Picture an arginine standing out from a helix, its positive charge exposed, with a lysine one helical turn further on. Any binder that settles here has to answer that charge. The arginine belongs to the plasmid stabilization system protein ParE from Mucilaginibacter, in a sequence that may be just one domain of it. ParE proteins are best known as the toxin half of toxin–antitoxin pairs.

Our binder is an antibody Fv, one VH and one VL, with residues numbered straight along each chain. A word of caution before we start: the complexes are computer models, and how well each one binds is computed from those models, not measured.

The target sequence: MARSIKWSPRAKKRYQQVLDYLQENWGDRVVQKFIERTDKVLYTIAAYPYAYEASSEKIIRKAVIGKQNSVIYRIDNTSIYLLTFWDNRQDPKKLKY

The starting antibody: VH: QVQLVQSGAEVKKPGSSVKVSCKASGGIYSIRSPSWVRQAPGQGLEWMGWIYMVVGITNYAQKFQGRVIITADESSNTAYMELNSLKSEDTAVYYCAKKYVDLDDDDVTGFGFVFGIWGQGTMVTVSS VL: DIVLTQTPLSLPVSLGDQASISCRSSQSLLDSDGNTYLHWYLQKPGQSPKLLIYKVSNRFSGVPDRFSGSGSGTDFTLKISRVEAEDLGVYFCSQSNYDYPPTFGAGTKLELK

The arginine is the target's R29, and the lysine is K33. In the starting model, VL D31 and VL D99 form salt bridges with R29, and VL D33 forms one with K33. VL Y98 lies across the same helix and hydrogen-bonds to E36. The VH covers the rest: Y52 meets Y15 and D39, V54 packs against W7, K99 pairs with E36, and the long third loop runs along K33, R37, K40 and Y43.

The first mutant carries VH I28T + VH V55I. In the parent sequence, I28 brushes the target's Y43, and V55 lies loosely near K12, Y15, Q16 and L19. The I28T + V55I variant should bind the target less tightly than the parent sequence, by prediction. The model gives neither new side chain a placement we can trust, so the contacts don't tell us why, or which mutation matters. The parent stays as it is.

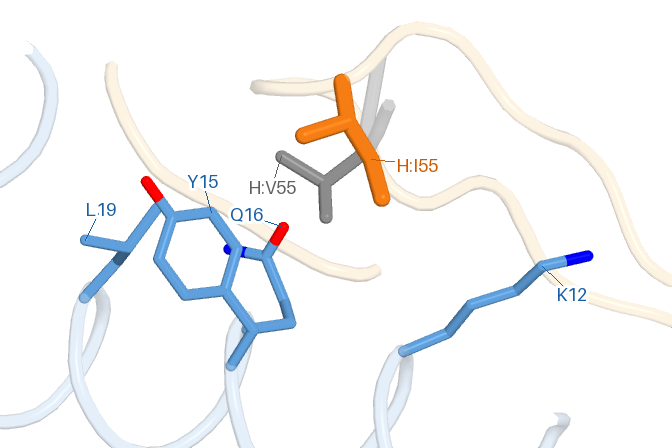
Close-up of VH V55I near the target's K12, Y15, Q16 and L19, with the old side chain gray, the new one orange and the target's residues blue. Only one of the repeated predictions is pictured each time, with dashes for its possible hydrogen bonds; the text goes by what most predictions agree on, which may be fewer bonds.

Next, VH L103K, in the third loop. L103 packs on the target's K40 and Y43, and its backbone hydrogen-bonds to K40. Scored the L103K variant; predicted verdict, detrimental. The lysine has no reliable modelled position. A likely reason is charge: the mutation swaps a greasy side chain for a positive one right beside K40, which is positive too. We keep the leucine.

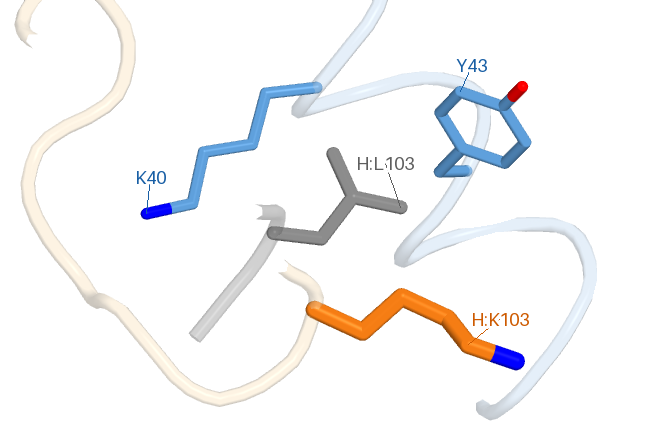
Close-up of VH L103K laid onto the earlier design's pose, with the target's K40 and Y43.

Now VH G110Y + VL D31E. G110 only grazes the target's E36, while VL D31 holds its salt bridge with R29. G110Y + D31E seems to diminish affinity, according to the prediction. Neither new residue is placed with confidence. A tyrosine is far bulkier than a glycine and may simply not fit, but with two mutations together that stays a guess. The parent is unchanged.

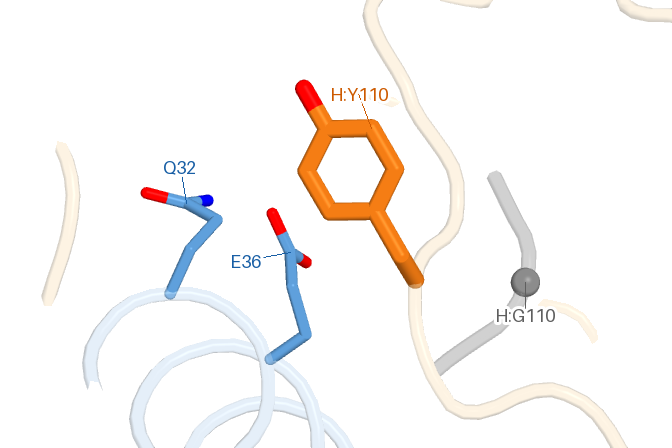
Close-up of VH G110Y, with the target's Q32 and E36.

The next mutant has a single change in the second VH loop, I57R. The isoleucine sits lightly against the target's Q16 and L19. The I57R variant should bind the target more tightly than the parent sequence, as predicted. R57 now hydrogen-bonds to Q23, and VH Y52 picks up packing on L19. The likely reason is polarity: an arginine can bond with the glutamines on this surface, and an isoleucine can't. R57 goes into the parent sequence.

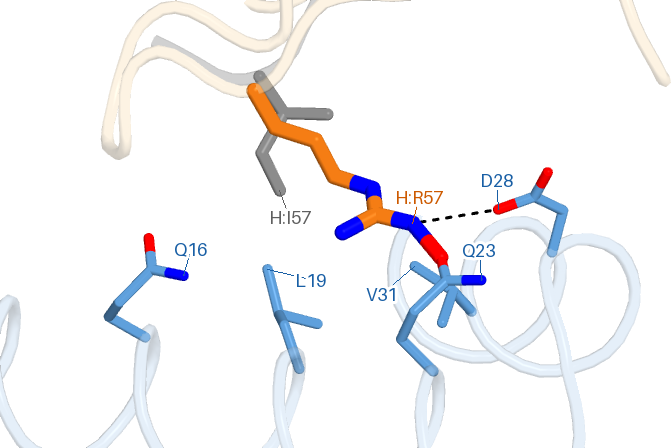
Close-up of VH I57R, with the target's Q16, L19, Q23, D28 and V31.

On that parent we try VH L103V + VL D33L. L103 is packing on the target's K40 and Y43, and VL D33 holds a salt bridge with K33. Scored the L103V + D33L variant; predicted verdict, detrimental. Neither replacement settles into a dependable pose. A leucine at VL 33 can't pair with the charge on K33, which may explain much of the loss, but the smaller valine came along with it. Both mutations are dropped.

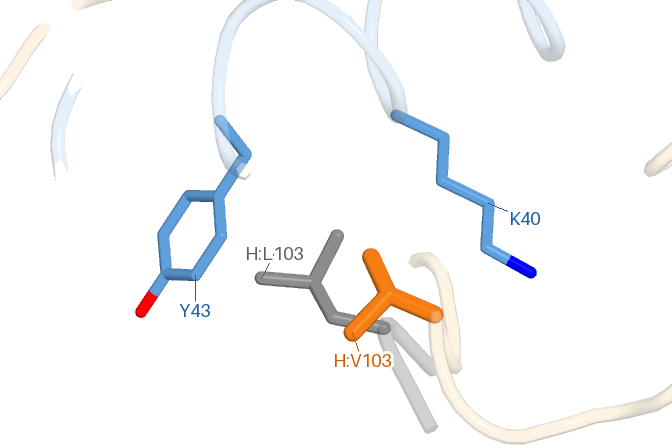
Close-up of VH L103V laid onto the earlier design's pose, with the target's K40 and Y43.

Next, VH I28T + VH F111Y. I28 packs on the target's A2, and F111 just skims E36. I28T + F111Y seems to enhance affinity, again by prediction. And here the contacts are no help. Neither new side chain makes a steady contact. Y29 loses its packing on L42 and Y43, and G112 loses a backbone hydrogen bond to E36. The one gain is R57 packing on L19. So the improvement goes unexplained, and we can't split it between the two. T28 and Y111 both join the parent.

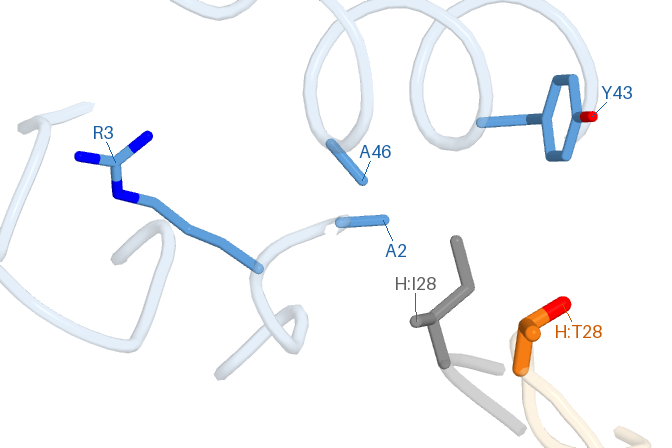
Close-up of VH I28T, with the target's A2, R3, Y43 and A46.

The next mutant combines VH T109D + VL D31T. T109 packs on the target's K33 and R37, and its backbone hydrogen-bonds to K33. VL D31 has its salt bridge with R29. The T109D + D31T variant should bind the target much less tightly than the parent sequence, the prediction says. D109 actually gains a salt bridge with R37 and keeps its backbone bond to K33. VL T31, though, merely grazes R29. Losing a negative charge beside that arginine is a plausible reason, but the pair doesn't prove it. The parent stays.

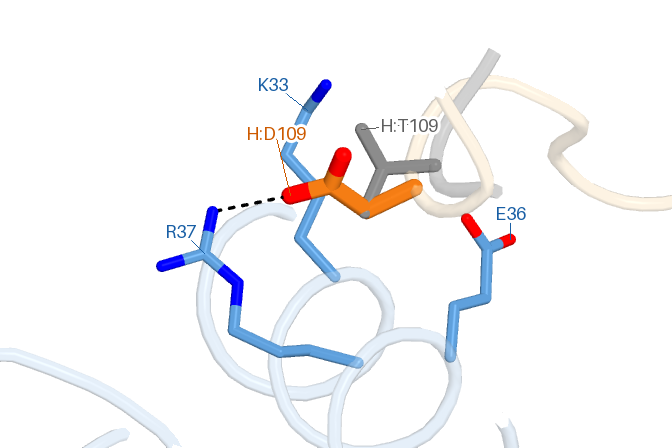
Close-up of VH T109D, with the target's K33, E36 and R37.

Now four mutations at once: VH Y29D + VH T109E + VL S32F + VL Y98F. Y29 packs on the target's I5. T109 does its work on K33 and R37, S32 touches R29 lightly, and Y98 packs on R29, Q32, K33 and E36 with a hydrogen bond to E36. Scored the Y29D + T109E + S32F + Y98F variant; predicted verdict, strongly detrimental. F98 keeps all of the packing but loses the hydrogen bond, since phenylalanine has no hydroxyl. D29 and E109 make only passing contact, while F32 packs on R29. Which of the four does the damage, we can't say. None is kept.

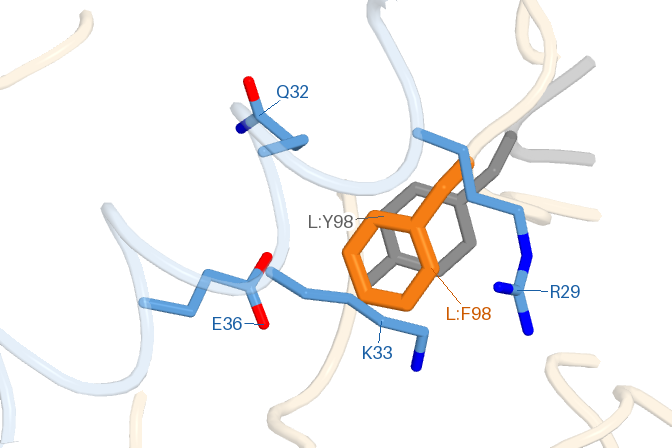
Close-up of VL Y98F, with the target's R29, Q32, K33 and E36.

Here is a cleaner test, VL D33N on its own. D33 is the salt-bridge partner of the target's K33. D33N seems to diminish affinity, and the predicted drop is large. The asparagine has no trustworthy pose. But the two side chains are nearly the same size, so the natural suspect is the missing negative charge opposite K33. The aspartate stays.

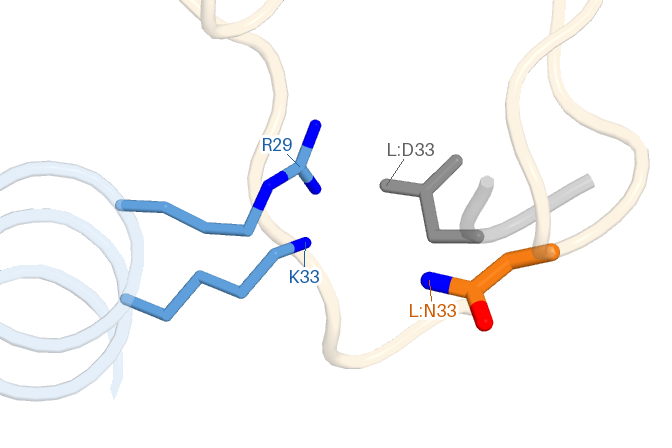
Close-up of VL D33N laid onto the earlier design's pose, with the target's R29 and K33.

Next, VL D31E + VL D99N, on the two aspartates that grip the target's R29 through salt bridges. The D31E + D99N variant should bind the target much less tightly than the parent sequence, by prediction. E31 still makes its salt bridge. N99 hydrogen-bonds to the backbone of R29 instead of pairing with its charge. So the lost charge at VL 99 is the likelier culprit, though the two mutations weren't separated. The parent keeps both aspartates.

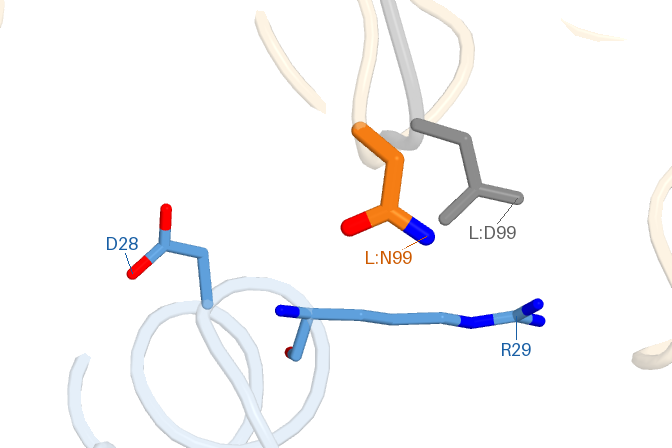
Close-up of VL D99N, with the target's D28 and R29.

Back to the VH for Y29M. Y29 packs on the target's I5. Scored the Y29M variant; predicted verdict, detrimental. M29 moves its packing to Y43, and V101 joins it there. Meanwhile L103 loses its backbone bond to K40, and T109 loses both its backbone bond to K33 and its packing on K33. Methionine has neither the ring nor the hydroxyl of tyrosine, and that may be why this edge holds less well. The tyrosine stays.

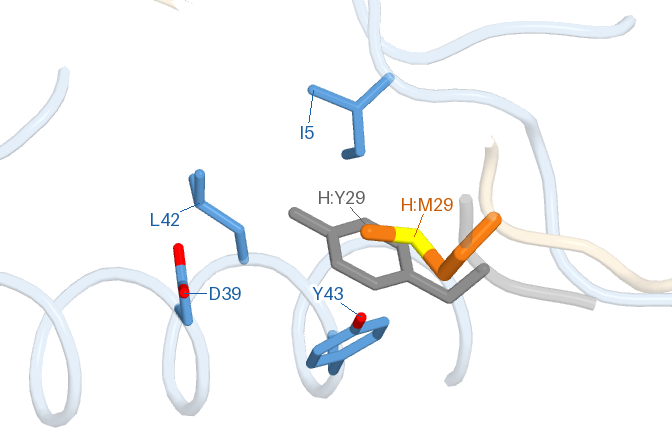
Close-up of VH Y29M, with the target's I5, D39, L42 and Y43.

The next mutant carries VH S30N + VH V54Y. S30 has no steady contact, and V54 packs on the target's W7. S30N + V54Y seems to enhance affinity, as computed. N30 still touches nothing steadily. Y54 goes on packing against W7, and V55 now packs there too. W50 gains I35 and Y52 gains packing on D39, though Y52 gives up its hydrogen bond to Y15 and its packing on L19. The extra cover on W7 may help, but we can't credit either mutation alone. N30 and Y54 enter the parent sequence.

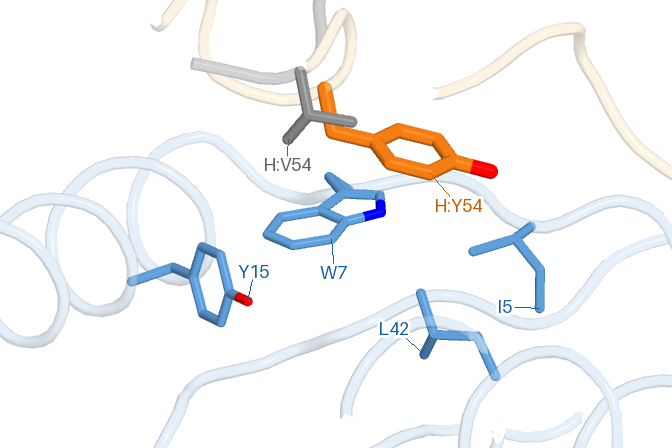
Close-up of VH V54Y, with the target's I5, W7, Y15 and L42.

Now VH Y29W + VL D99F. In this parent, the side chain of Y29 hydrogen-bonds to the backbone of the target's Y43 and packs on Y43 and A46. VL D99 has its salt bridge with R29. The Y29W + D99F variant should bind the target much less tightly than the parent sequence, according to the prediction. W29 finds no steady contact, and F99 packs on R29 without answering its charge. VH R32 also loses its salt bridge with D39. Either mutation could be to blame, and both are left out.

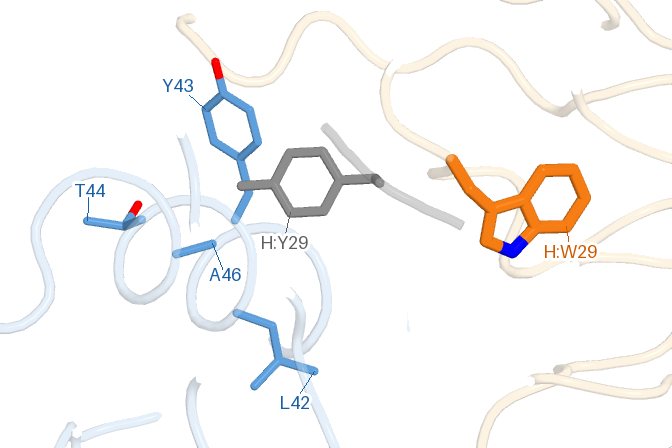
Close-up of VH Y29W, with the target's L42, Y43, T44 and A46.

Next, VH D104R, a full reversal of charge. D104 only skims the target's K40. Scored the D104R variant; predicted verdict, strongly detrimental. R104 makes no steady contact at all. The probable reason is that a positive side chain near K40 is repelled, where the aspartate was at least attractive. The aspartate stays.

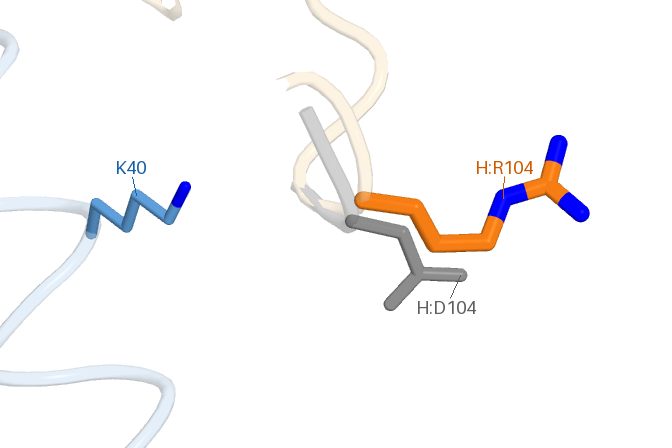
Close-up of VH D104R, with the target's K40.

Then VH F113W, one aromatic for another. F113 packs on the target's Q32. F113W seems to leave affinity intact, by prediction. W113 packs on Q32 just the same, which fits the result. Over in the VL, S32 gains a hydrogen bond to R29 while D99 loses its salt bridge there. With nothing gained, the parent keeps its phenylalanine.

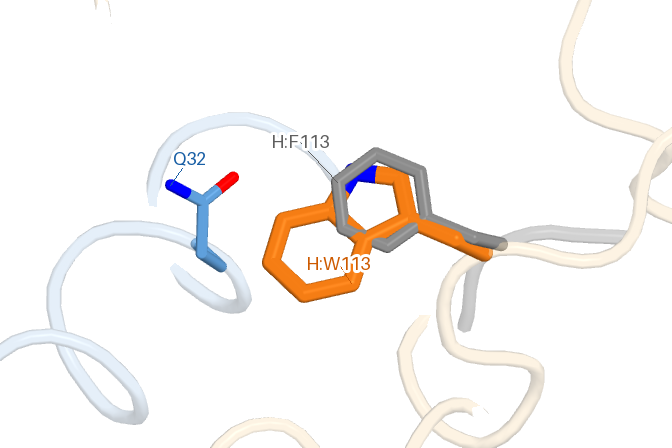
Close-up of VH F113W, with the target's Q32.

We have met VH T109D before, in company. Here it is alone. T109 packs on the target's K33 and R37. The T109D variant should bind the target less tightly than the parent sequence, as predicted. And yet D109 forms a salt bridge with R37, Y111 and G112 gain backbone bonds to E36, and VL S32 gains one to R29. On paper that looks richer, so the contacts don't explain the loss. The threonine stays.

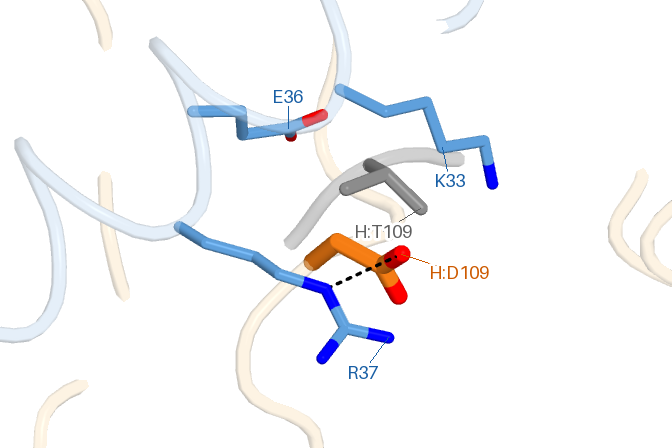
Close-up of VH T109D as a single mutation, with the target's K33, E36 and R37.

Another group of four: VH R32Y + VH P34I + VH Y54V + VH V55L. R32 has packing and a salt bridge on the target's D39, P34 touches nothing steadily, Y54 packs on W7, and V55 packs on W7, K12 and Y15. Scored the R32Y + P34I + Y54V + V55L variant; predicted verdict, beneficial. Y32 and I34 make no steady contact. V54 still covers W7, and L55 packs on K12, Y15 and Q16. Y52 regains its hydrogen bond to Y15, while W50 loses I35. The larger leucine may fill its spot better, but four mutations share this result. All four are carried forward, which returns position 54 to its original valine.

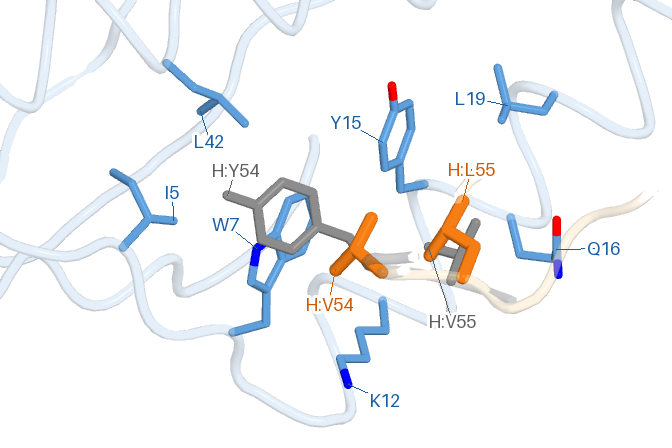
Close-up of VH V55L and VH Y54V, with the target's I5, W7, K12, Y15, Q16, L19 and L42.

Now VH K99R. K99 forms a salt bridge with the target's E36. K99R seems to leave affinity intact, in the prediction. R99 pairs with E36 and D39 both, and W50 and V108 pick up some packing. The positive charge is there either way, which may be why little changes. The lysine stays.

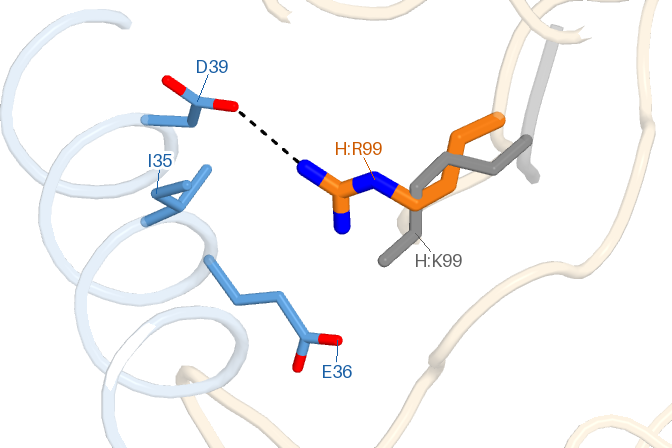
Close-up of VH K99R, with the target's I35, E36 and D39.

So the best design is the parent sequence as it now stands. Against the starting antibody it carries VH I28T, S30N, R32Y, P34I, V55L, I57R and F111Y, with the VL untouched, and it is predicted to bind far better.

The best design: VH: QVQLVQSGAEVKKPGSSVKVSCKASGGTYNIYSISWVRQAPGQGLEWMGWIYMVLGRTNYAQKFQGRVIITADESSNTAYMELNSLKSEDTAVYYCAKKYVDLDDDDVTGYGFVFGIWGQGTMVTVSS VL: DIVLTQTPLSLPVSLGDQASISCRSSQSLLDSDGNTYLHWYLQKPGQSPKLLIYKVSNRFSGVPDRFSGSGSGTDFTLKISRVEAEDLGVYFCSQSNYDYPPTFGAGTKLELK

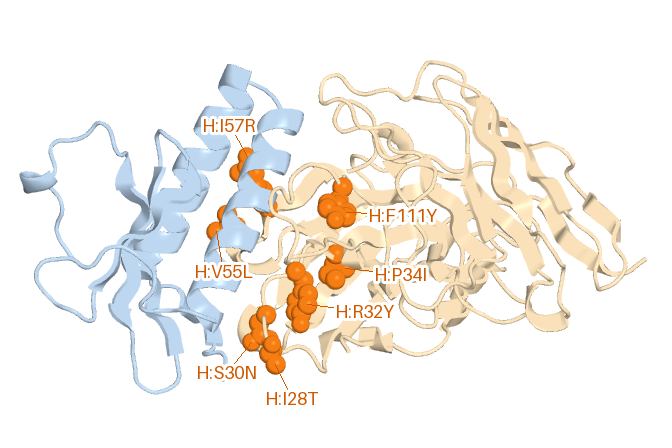
The whole complex of the best design, target pale blue and binder pale orange, with the side chains that differ from the start as orange spheres.

What does this target want from a binder? Above all, the predictions favor negative charge facing R29 and K33. VL D33 is the firmest case, because changing it to asparagine alone costs a great deal. VL D31 and VL D99 point the same way, though their replacements were always tested alongside other mutations. VL Y98 pairs packing with a hydrogen bond to E36 and looks worth keeping, with the same reservation.

Around K40, the predictions favor a nonpolar leucine at VH 103 and an acid at VH 104, and they warn against placing positive charge at either. At VH 109 they favor threonine over aspartate, even though aspartate reaches R37, so a new salt bridge is no guarantee. At VH 99 a positive side chain suits E36, and lysine and arginine do equally well.

VH 29 favors tyrosine at the edge near I5 and Y43. Methionine loses there on its own, while aspartate and tryptophan lose in company. VH 113 accepts either large aromatic against Q32.

In the second VH loop, arginine at 57 is the clearest gain. In the best model it hydrogen-bonds to Q16 and Q23 and forms a salt bridge with D20. VH 54 should cover W7, and both valine and tyrosine appear in improved designs. Leucine at 55 looks promising, but it was never tested alone. The first-loop changes and F111Y came in groups too, with no steady contacts to explain them, so treat those as open questions.